Interviewer: The target is a DinB-like domain-containing protein from Deinococcus: MNTQTFVADAFEQELSMFRSALDSVAAEEFAAPRLGHSPAWHALHIAEWLRLFALQDFGATYAHLGWEGSPWTASLCGTPLVTEQAGKTAILAELDRVGAEVVAQIRSLHDEQLIDMLRAPAAPTGERQRLAGLGMQLRHTAYHRGQLKLSLKDSA

The starting binder is a nanobody: QVQLQESGGGLVQAGGSLRLSCAASGSTHSIIRTGWYRQAPGKEREFVATIPWNGKTNYADSVKGRFTISRDNAKNTVYLQMNSLKPEDTAVYYCAVLTLISEETLETRVYWGQGTQVTVSS

In silico complex, binder last:
Amino acid sequence: MNTQTFVADAFEQELSMFRSALDSVAAEEFAAPRLGHSPAWHALHIAEWLRLFALQDFGATYAHLGWEGSPWTASLCGTPLVTEQAGKTAILAELDRVGAEVVAQIRSLHDEQLIDMLRAPAAPTGERQRLAGLGMQLRHTAYHRGQLKLSLKDSA
Amino acid sequence: QVQLQESGGGLVQAGGSLRLSCAASGSTHSIIRTGWYRQAPGKEREFVATIPWNGKTNYADSVKGRFTISRDNAKNTVYLQMNSLKPEDTAVYYCAVLTLISEETLETRVYWGQGTQVTVSS
């Protein structure tokens, strides 16, 4: 098994578990905040970070990249095509689309591309090695799956 | 970790033009959006225009067709070209940036400039 297959399989498994946790939430509760953020927010937050880093899509409109809710973030970012109010089906379809694209890209990487330095605005130098950054995105998805699952235990 | 300096404000007659500049320094690689806001005396700060690193600009309805936001990445500078100025455009204009500040939590932050005065006389 090469590195690309190992990483892609790990992403596919984590995204499947994250998707399952989101799917367990009733549609009418999907945009309701739980411990700060809604299940809808968690889904869009992960999809947006994957588009930004893994797909290097810096031209997209993003509204869910950060946890803190500055009133100025919405006007700076603009309105994305898929919002928290778009509904469970539409939000999960967006997550599925982005996740499938990310997994497919990882599987297609050549060995030399694994060590490419990608633009990463959050990194101290503004760059992050692809493989290291993919590992960070994998942990980030698991991090939010954990937060989501915990938030669901406190709801009636 | 990002500092913003606006310049280019001043006094201009109605119908005139001004070009504002917003020069960024510090951790400028962290900037993913830059925008202009304005605050007239006695009013709340309002959105004017925004530009992403790459992609489509957006404008407030009140300035569409008259104002243009643009970027010079080599200079880390964003511009607001203001044409056909009206007395109601009189305000302090502020530059703001949305930044990504944490690789571990993937957090964002908004930084502001100190503002530049634009006065449009009738």

With residues numbered sequentially along each chain, not by an antibody scheme, where is the site?

Designer: It spans the target's helical residues Trp49, Trp72, Leu76 and His140, and loops around Leu65 and Pro121. The binder meets it with all three CDRs and part of its framework. Structures and outcomes alike come from prediction, with no assay behind them.

Interviewer: Each mutant is compared with the incumbent, the best design so far. What do L106T and V110Q in CDR3 do?

Designer: They bring a large predicted loss. The binder's Leu106 lies against the target's Trp49 and His140, and its Val110 against the target's Leu76. With both made polar, the model cannot place the binder reliably, and either substitution could be responsible.

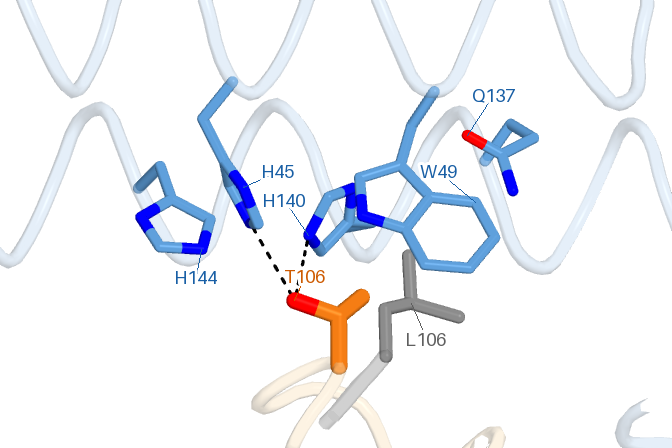
L106T near the target's His45, Trp49 and His140, with the old side chain gray, the new one orange and target residues blue. Only one of the repeated predictions is pictured each time, with dashes for its possible hydrogen bonds; the text follows the consensus of the predictions, so the two can differ.

Interviewer: What about L100I and R109G, also in CDR3?

Designer: That pair is computed to be unfavorable. The binder's Leu100 reaches the target's Trp49, Leu65, Pro121 and Ala122, whereas isoleucine keeps only Trp49 and Ala122. Its earlier branching may fit less well. Position 109 has no steady contact either way, though glycine could loosen the loop.

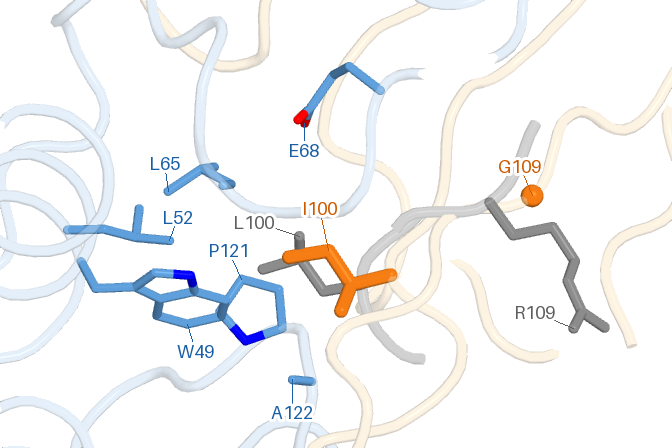
L100I and R109G, with the target's Trp49, Leu65, Glu68, Pro121 and Ala122.

Interviewer: And H29R with S30T, in CDR1?

Designer: The mutant is far less likely to bind, by the model. The binder's His29 nestles against the target's Pro121, Thr125 and Gly126 and hydrogen-bonds to the backbone of Ala123 and Pro124, while the binder's Ser30 only grazes Pro121. Losing the histidine's fit is a plausible cause, but no dependable pose emerges to show it.

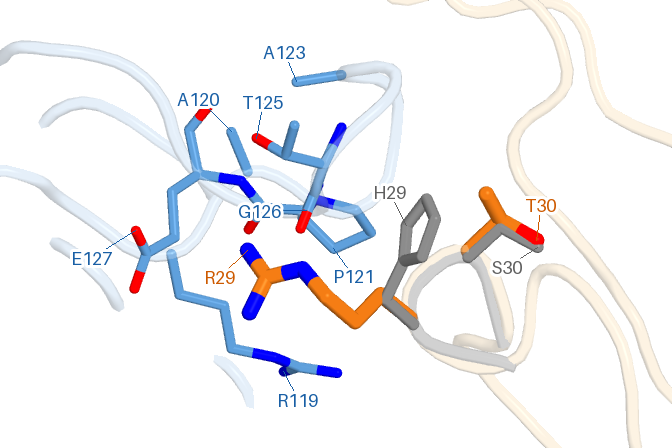
H29R and S30T laid onto the earlier pose, near the target's Pro121, Ala123 and Thr125.

Interviewer: How do N54A in CDR2 and E107R in CDR3 fare?

Designer: They give a predicted gain and make the new incumbent. The binder's Glu107 sits near the target's Glu68, like charge against like, and arginine turns that into a salt bridge. Position 54 only brushes the target's Phe58 and Gly59 in either form. The charge reversal is the likelier cause, though it is not isolated.

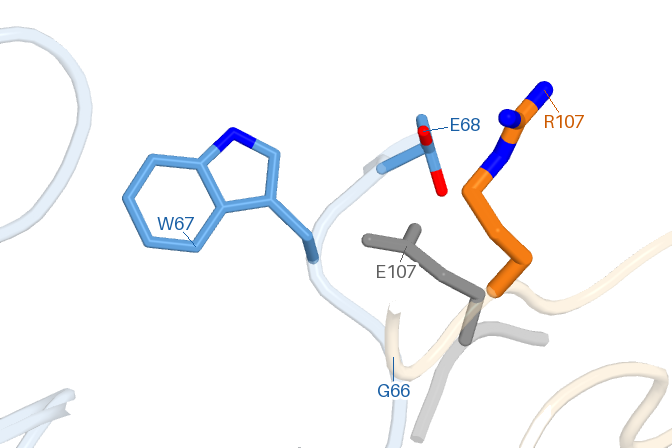
E107R beside the target's Gly66, Trp67 and Glu68.

Interviewer: Suppose W53L in CDR2 is combined with L106T.

Designer: This is computed to be favorable, and both substitutions carry forward. The binder's Leu53 keeps tryptophan's contacts with the target's Phe58 and Arg119. Its Thr106 keeps leucine's contacts with the target's His45, Trp49 and His140 and adds a hydrogen bond to His45, suggesting that a hydroxyl suits these histidines. Since threonine is tolerated here, V110Q becomes the stronger suspect for the earlier loss.

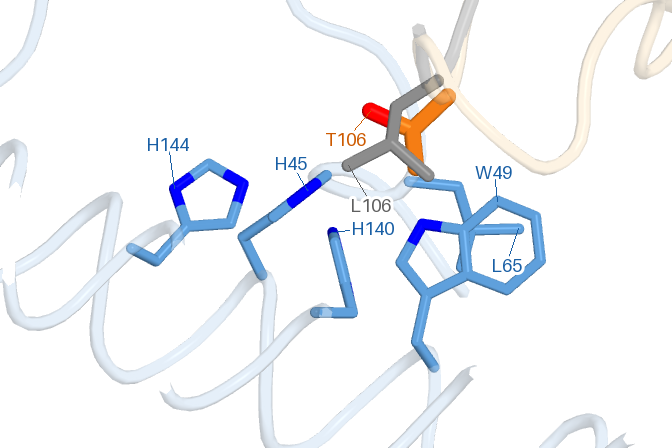
L106T among the target's His45, Trp49, His140 and His144.

Interviewer: What happens with L100Y and T105I in CDR3?

Designer: The predicted loss is large, and the binder's placement becomes uncertain. Its Thr105 has no steady contact to lose, whereas tyrosine may be too bulky for Leu100's space between the target's Trp49, Leu65 and Pro121. Both replacements at 100 hint that shape matters, though neither comes alone.

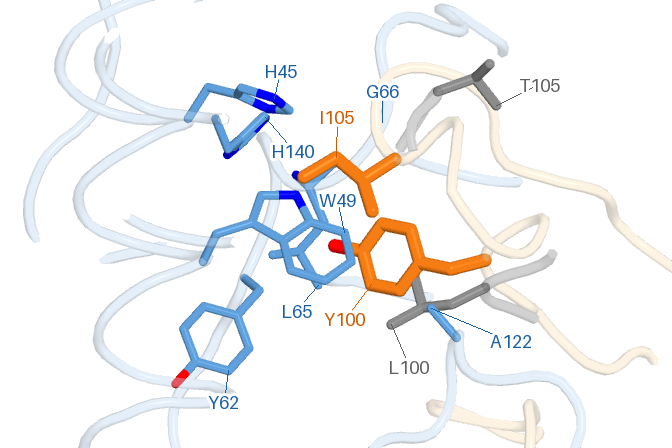
L100Y and T105I laid onto the earlier pose, near the target's Trp49, Leu65 and Ala122.

Interviewer: And E103Y with T106R, in the same loop?

Designer: By the model, that mutant is less likely to bind. Tyrosine at 103 still touches the target's Ala122 and Met136 but gives up Ala123 and the salt bridge to Arg128. Arginine at 106 keeps the same neighbors without the hydrogen bond to the target's His45. Either missing polar interaction could matter.

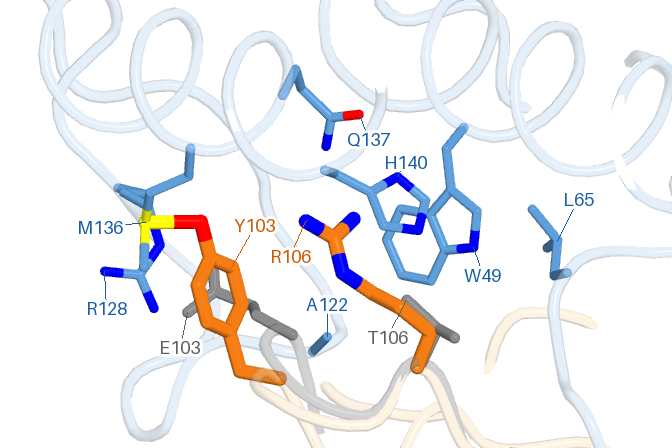
E103Y and T106R, with the target's Trp49, Arg128, Met136 and His140.

Interviewer: What about R33S in CDR1 with A54N, which restores the asparagine?

Designer: The result is a predicted gain, so this becomes the incumbent. The binder's Ser33 keeps arginine's hydrogen bond to the backbone of the target's Leu76 but lets go of Cys77. Its Asn54 trades alanine's contact with the target's Phe58 for Gly59 and Ala60, hydrogen-bonding to the Ala60 backbone and to Thr61. Asparagine lacks those bonds in the starting design, where Arg33 binds Ala60, so the smaller serine may make room for it.

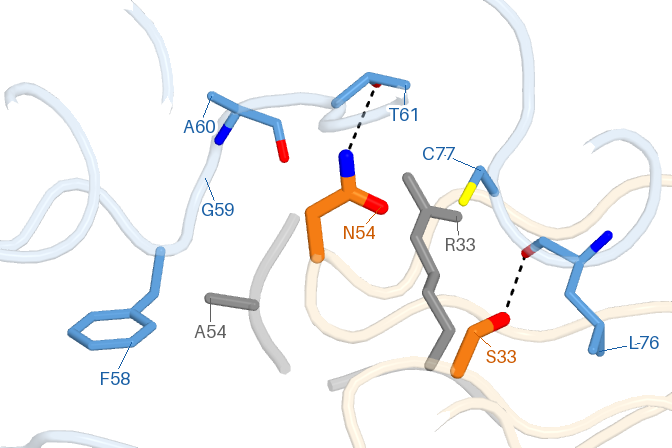
R33S and A54N, with the target's Gly59, Ala60, Thr61, Leu76 and Cys77.

Interviewer: Then S33K, with T105S in CDR3?

Designer: Together they are computed to be unfavorable. Lysine adds a hydrogen bond to the backbone of the target's Cys77, but the binder's Thr50 loses its bond to the target's Leu76, and its Phe47 leaves the target's Ser75. Position 105 only skims the target's Trp67 either way. A long side chain at 33 may unsettle its neighbors.

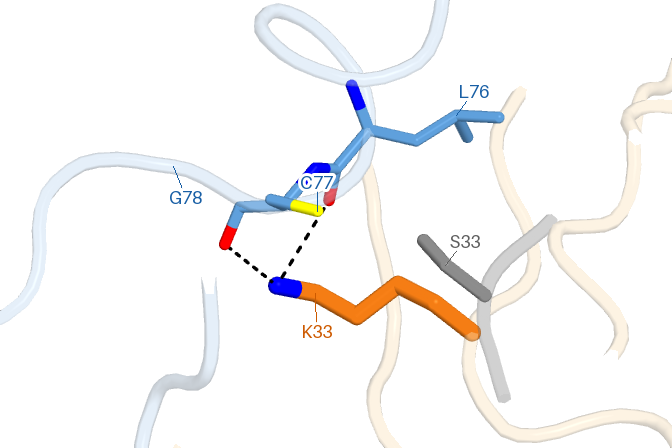
S33K beside the target's Leu76, Cys77 and Gly78.

Interviewer: How about S102R and T106D in CDR3?

Designer: The prediction is about level, so the incumbent stays. Aspartate at 106 hydrogen-bonds to the target's His45, His140 and His144, and to Trp67 through the backbone, but loses contact with Trp49, which may offset the new bonds. Position 102 remains at the fringe of the target's Ala122.

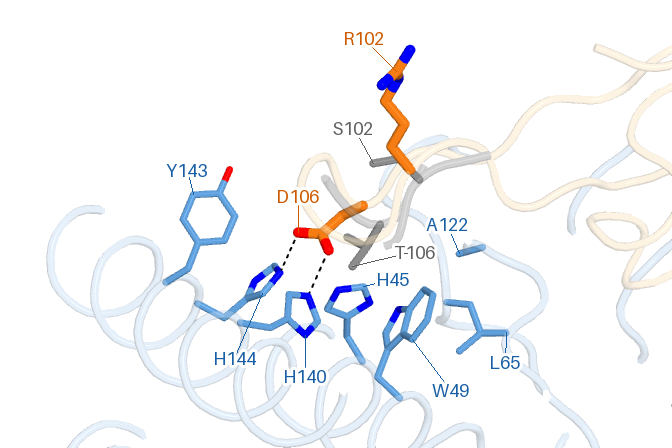
S102R and T106D, with the target's His45, Ala122, His140 and His144.

Interviewer: And S30G in CDR1 with T108I in CDR3?

Designer: They are computed to be neutral and are not kept. Isoleucine at 108 retains contact with the target's Gly66, and a backbone hydrogen bond to Glu68 replaces threonine's bond, so the hydroxyl seems dispensable. Glycine at 30, like serine, hardly meets the target's Pro121.

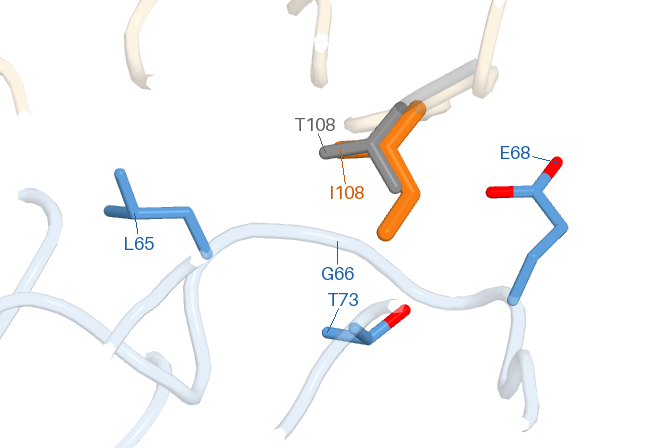
T108I near the target's Leu65, Gly66 and Glu68.

Interviewer: What do T50V and P52L do in CDR2?

Designer: There is little predicted change, and the incumbent stands. Valine swaps threonine's hydrogen bond to the backbone of the target's Leu76 for nonpolar contact. Leucine at 52 settles against the target's Cys77 and Gly78, while the binder's Ser33 loses its packing with Leu76. These trades may cancel.

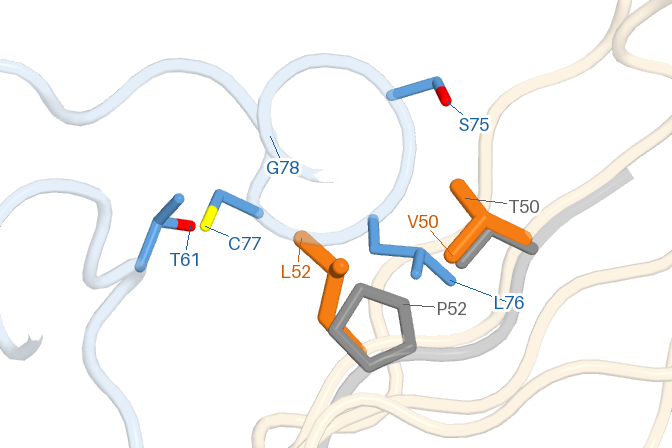
T50V and P52L, with the target's Leu76, Cys77 and Gly78.

Interviewer: What of T106I with V110Y in CDR3?

Designer: They are computed to be strongly unfavorable, leaving no trustworthy pose. Isoleucine cannot make threonine's hydrogen bond to the target's His45, and tyrosine may crowd the target's Leu76. The starting design docks with nonpolar leucine at 106, and both mutants lacking Val110 fare badly, so I suspect position 110.

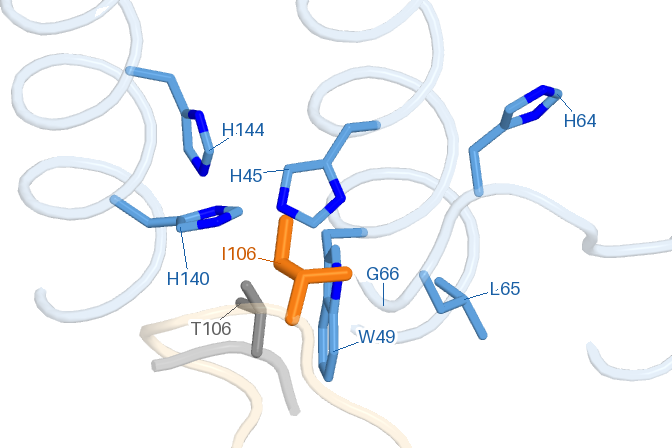
T106I laid onto the earlier pose, among the target's His45, Trp49 and His140.

Interviewer: And S30Y in CDR1 with P52R in CDR2?

Designer: The model makes this mutant much less likely to bind. Tyrosine gains contact with the target's Pro121 and Ala122, while arginine only skirts the target's Thr61 and Leu76 to Gly78. Meanwhile the binder's Leu100 loses Pro121, and its Asn54 loses both hydrogen bonds. The added bulk may displace more useful contacts.

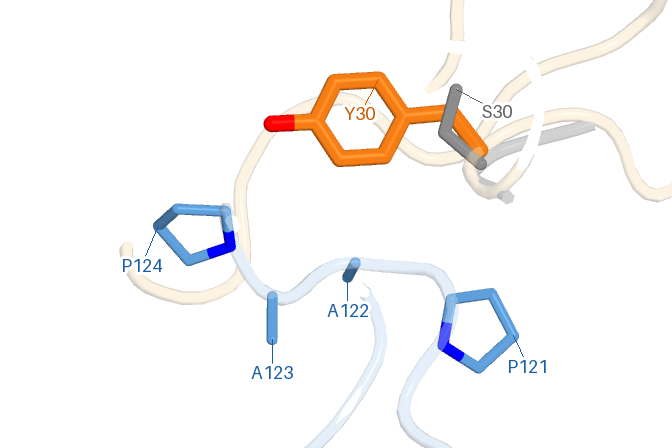
S30Y beside the target's Pro121, Ala122, Ala123 and Pro124.

Interviewer: How do G35F in CDR1 and S102E in CDR3 turn out?

Designer: They amount to a large predicted loss. Glutamate gains a salt bridge to the target's Arg128, and phenylalanine presses against the target's Leu76. However, the binder's Ser33 loses its packing with Leu76, and its Tyr37 loses both its packing with the target's Trp72 and its hydrogen bond to Ser75. The new ring may wedge that surface apart.

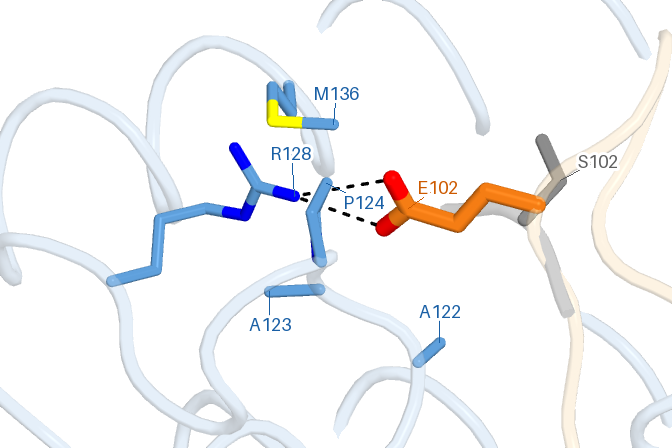
S102E near the target's Ala122, Arg128 and Met136.

Interviewer: Which design is best overall?

Designer: The incumbent carrying R33S, W53L, L106T and E107R is far more likely to bind than the start, by the model, and its predicted interface is confident. Its sequence is: QVQLQESGGGLVQAGGSLRLSCAASGSTHSIISTGWYRQAPGKEREFVATIPLNGKTNYADSVKGRFTISRDNAKNTVYLQMNSLKPEDTAVYYCAVLTLISEETTRTRVYWGQGTQVTVSS

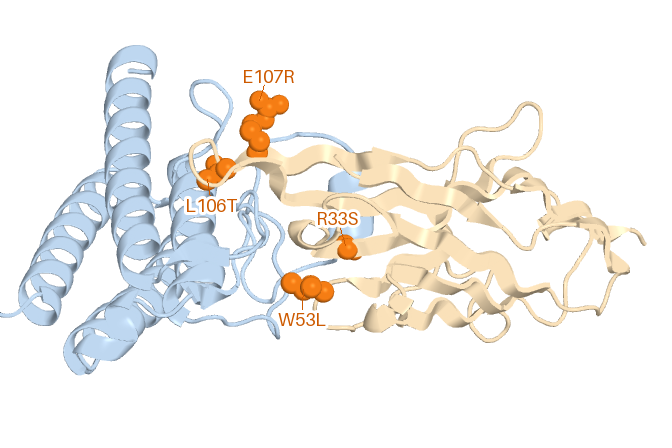
The whole final complex, with the target pale blue, the binder pale orange and side chains that differ from the start as orange spheres.

Interviewer: What does this target want from a binder?

Designer: The substitutions come in pairs, so single positions remain inferences. The predictions favor the binder's His29 against the target's Pro121 loop, leucine at 100 beside the target's Trp49 and Leu65, and an acid at 103 facing the target's Arg128. They favor a small polar residue at 106 among the target's histidines, and no acid at 107 near its Glu68, although Arg107's salt bridge is not evident in the final interface.

The target's Trp72, Ser75 and Leu76 are held by the binder's framework Tyr37, Arg45, Phe47 and Trp112, with compact Ser33 and Val110 alongside, while the binder's Asn54 hydrogen-bonds to the target's Ala60 and Thr61. The predictions argue against bulky rings at binder positions 30, 35, 100 and 110, long basic side chains at 29, 33 and 52, and new contacts that come at the cost of established ones.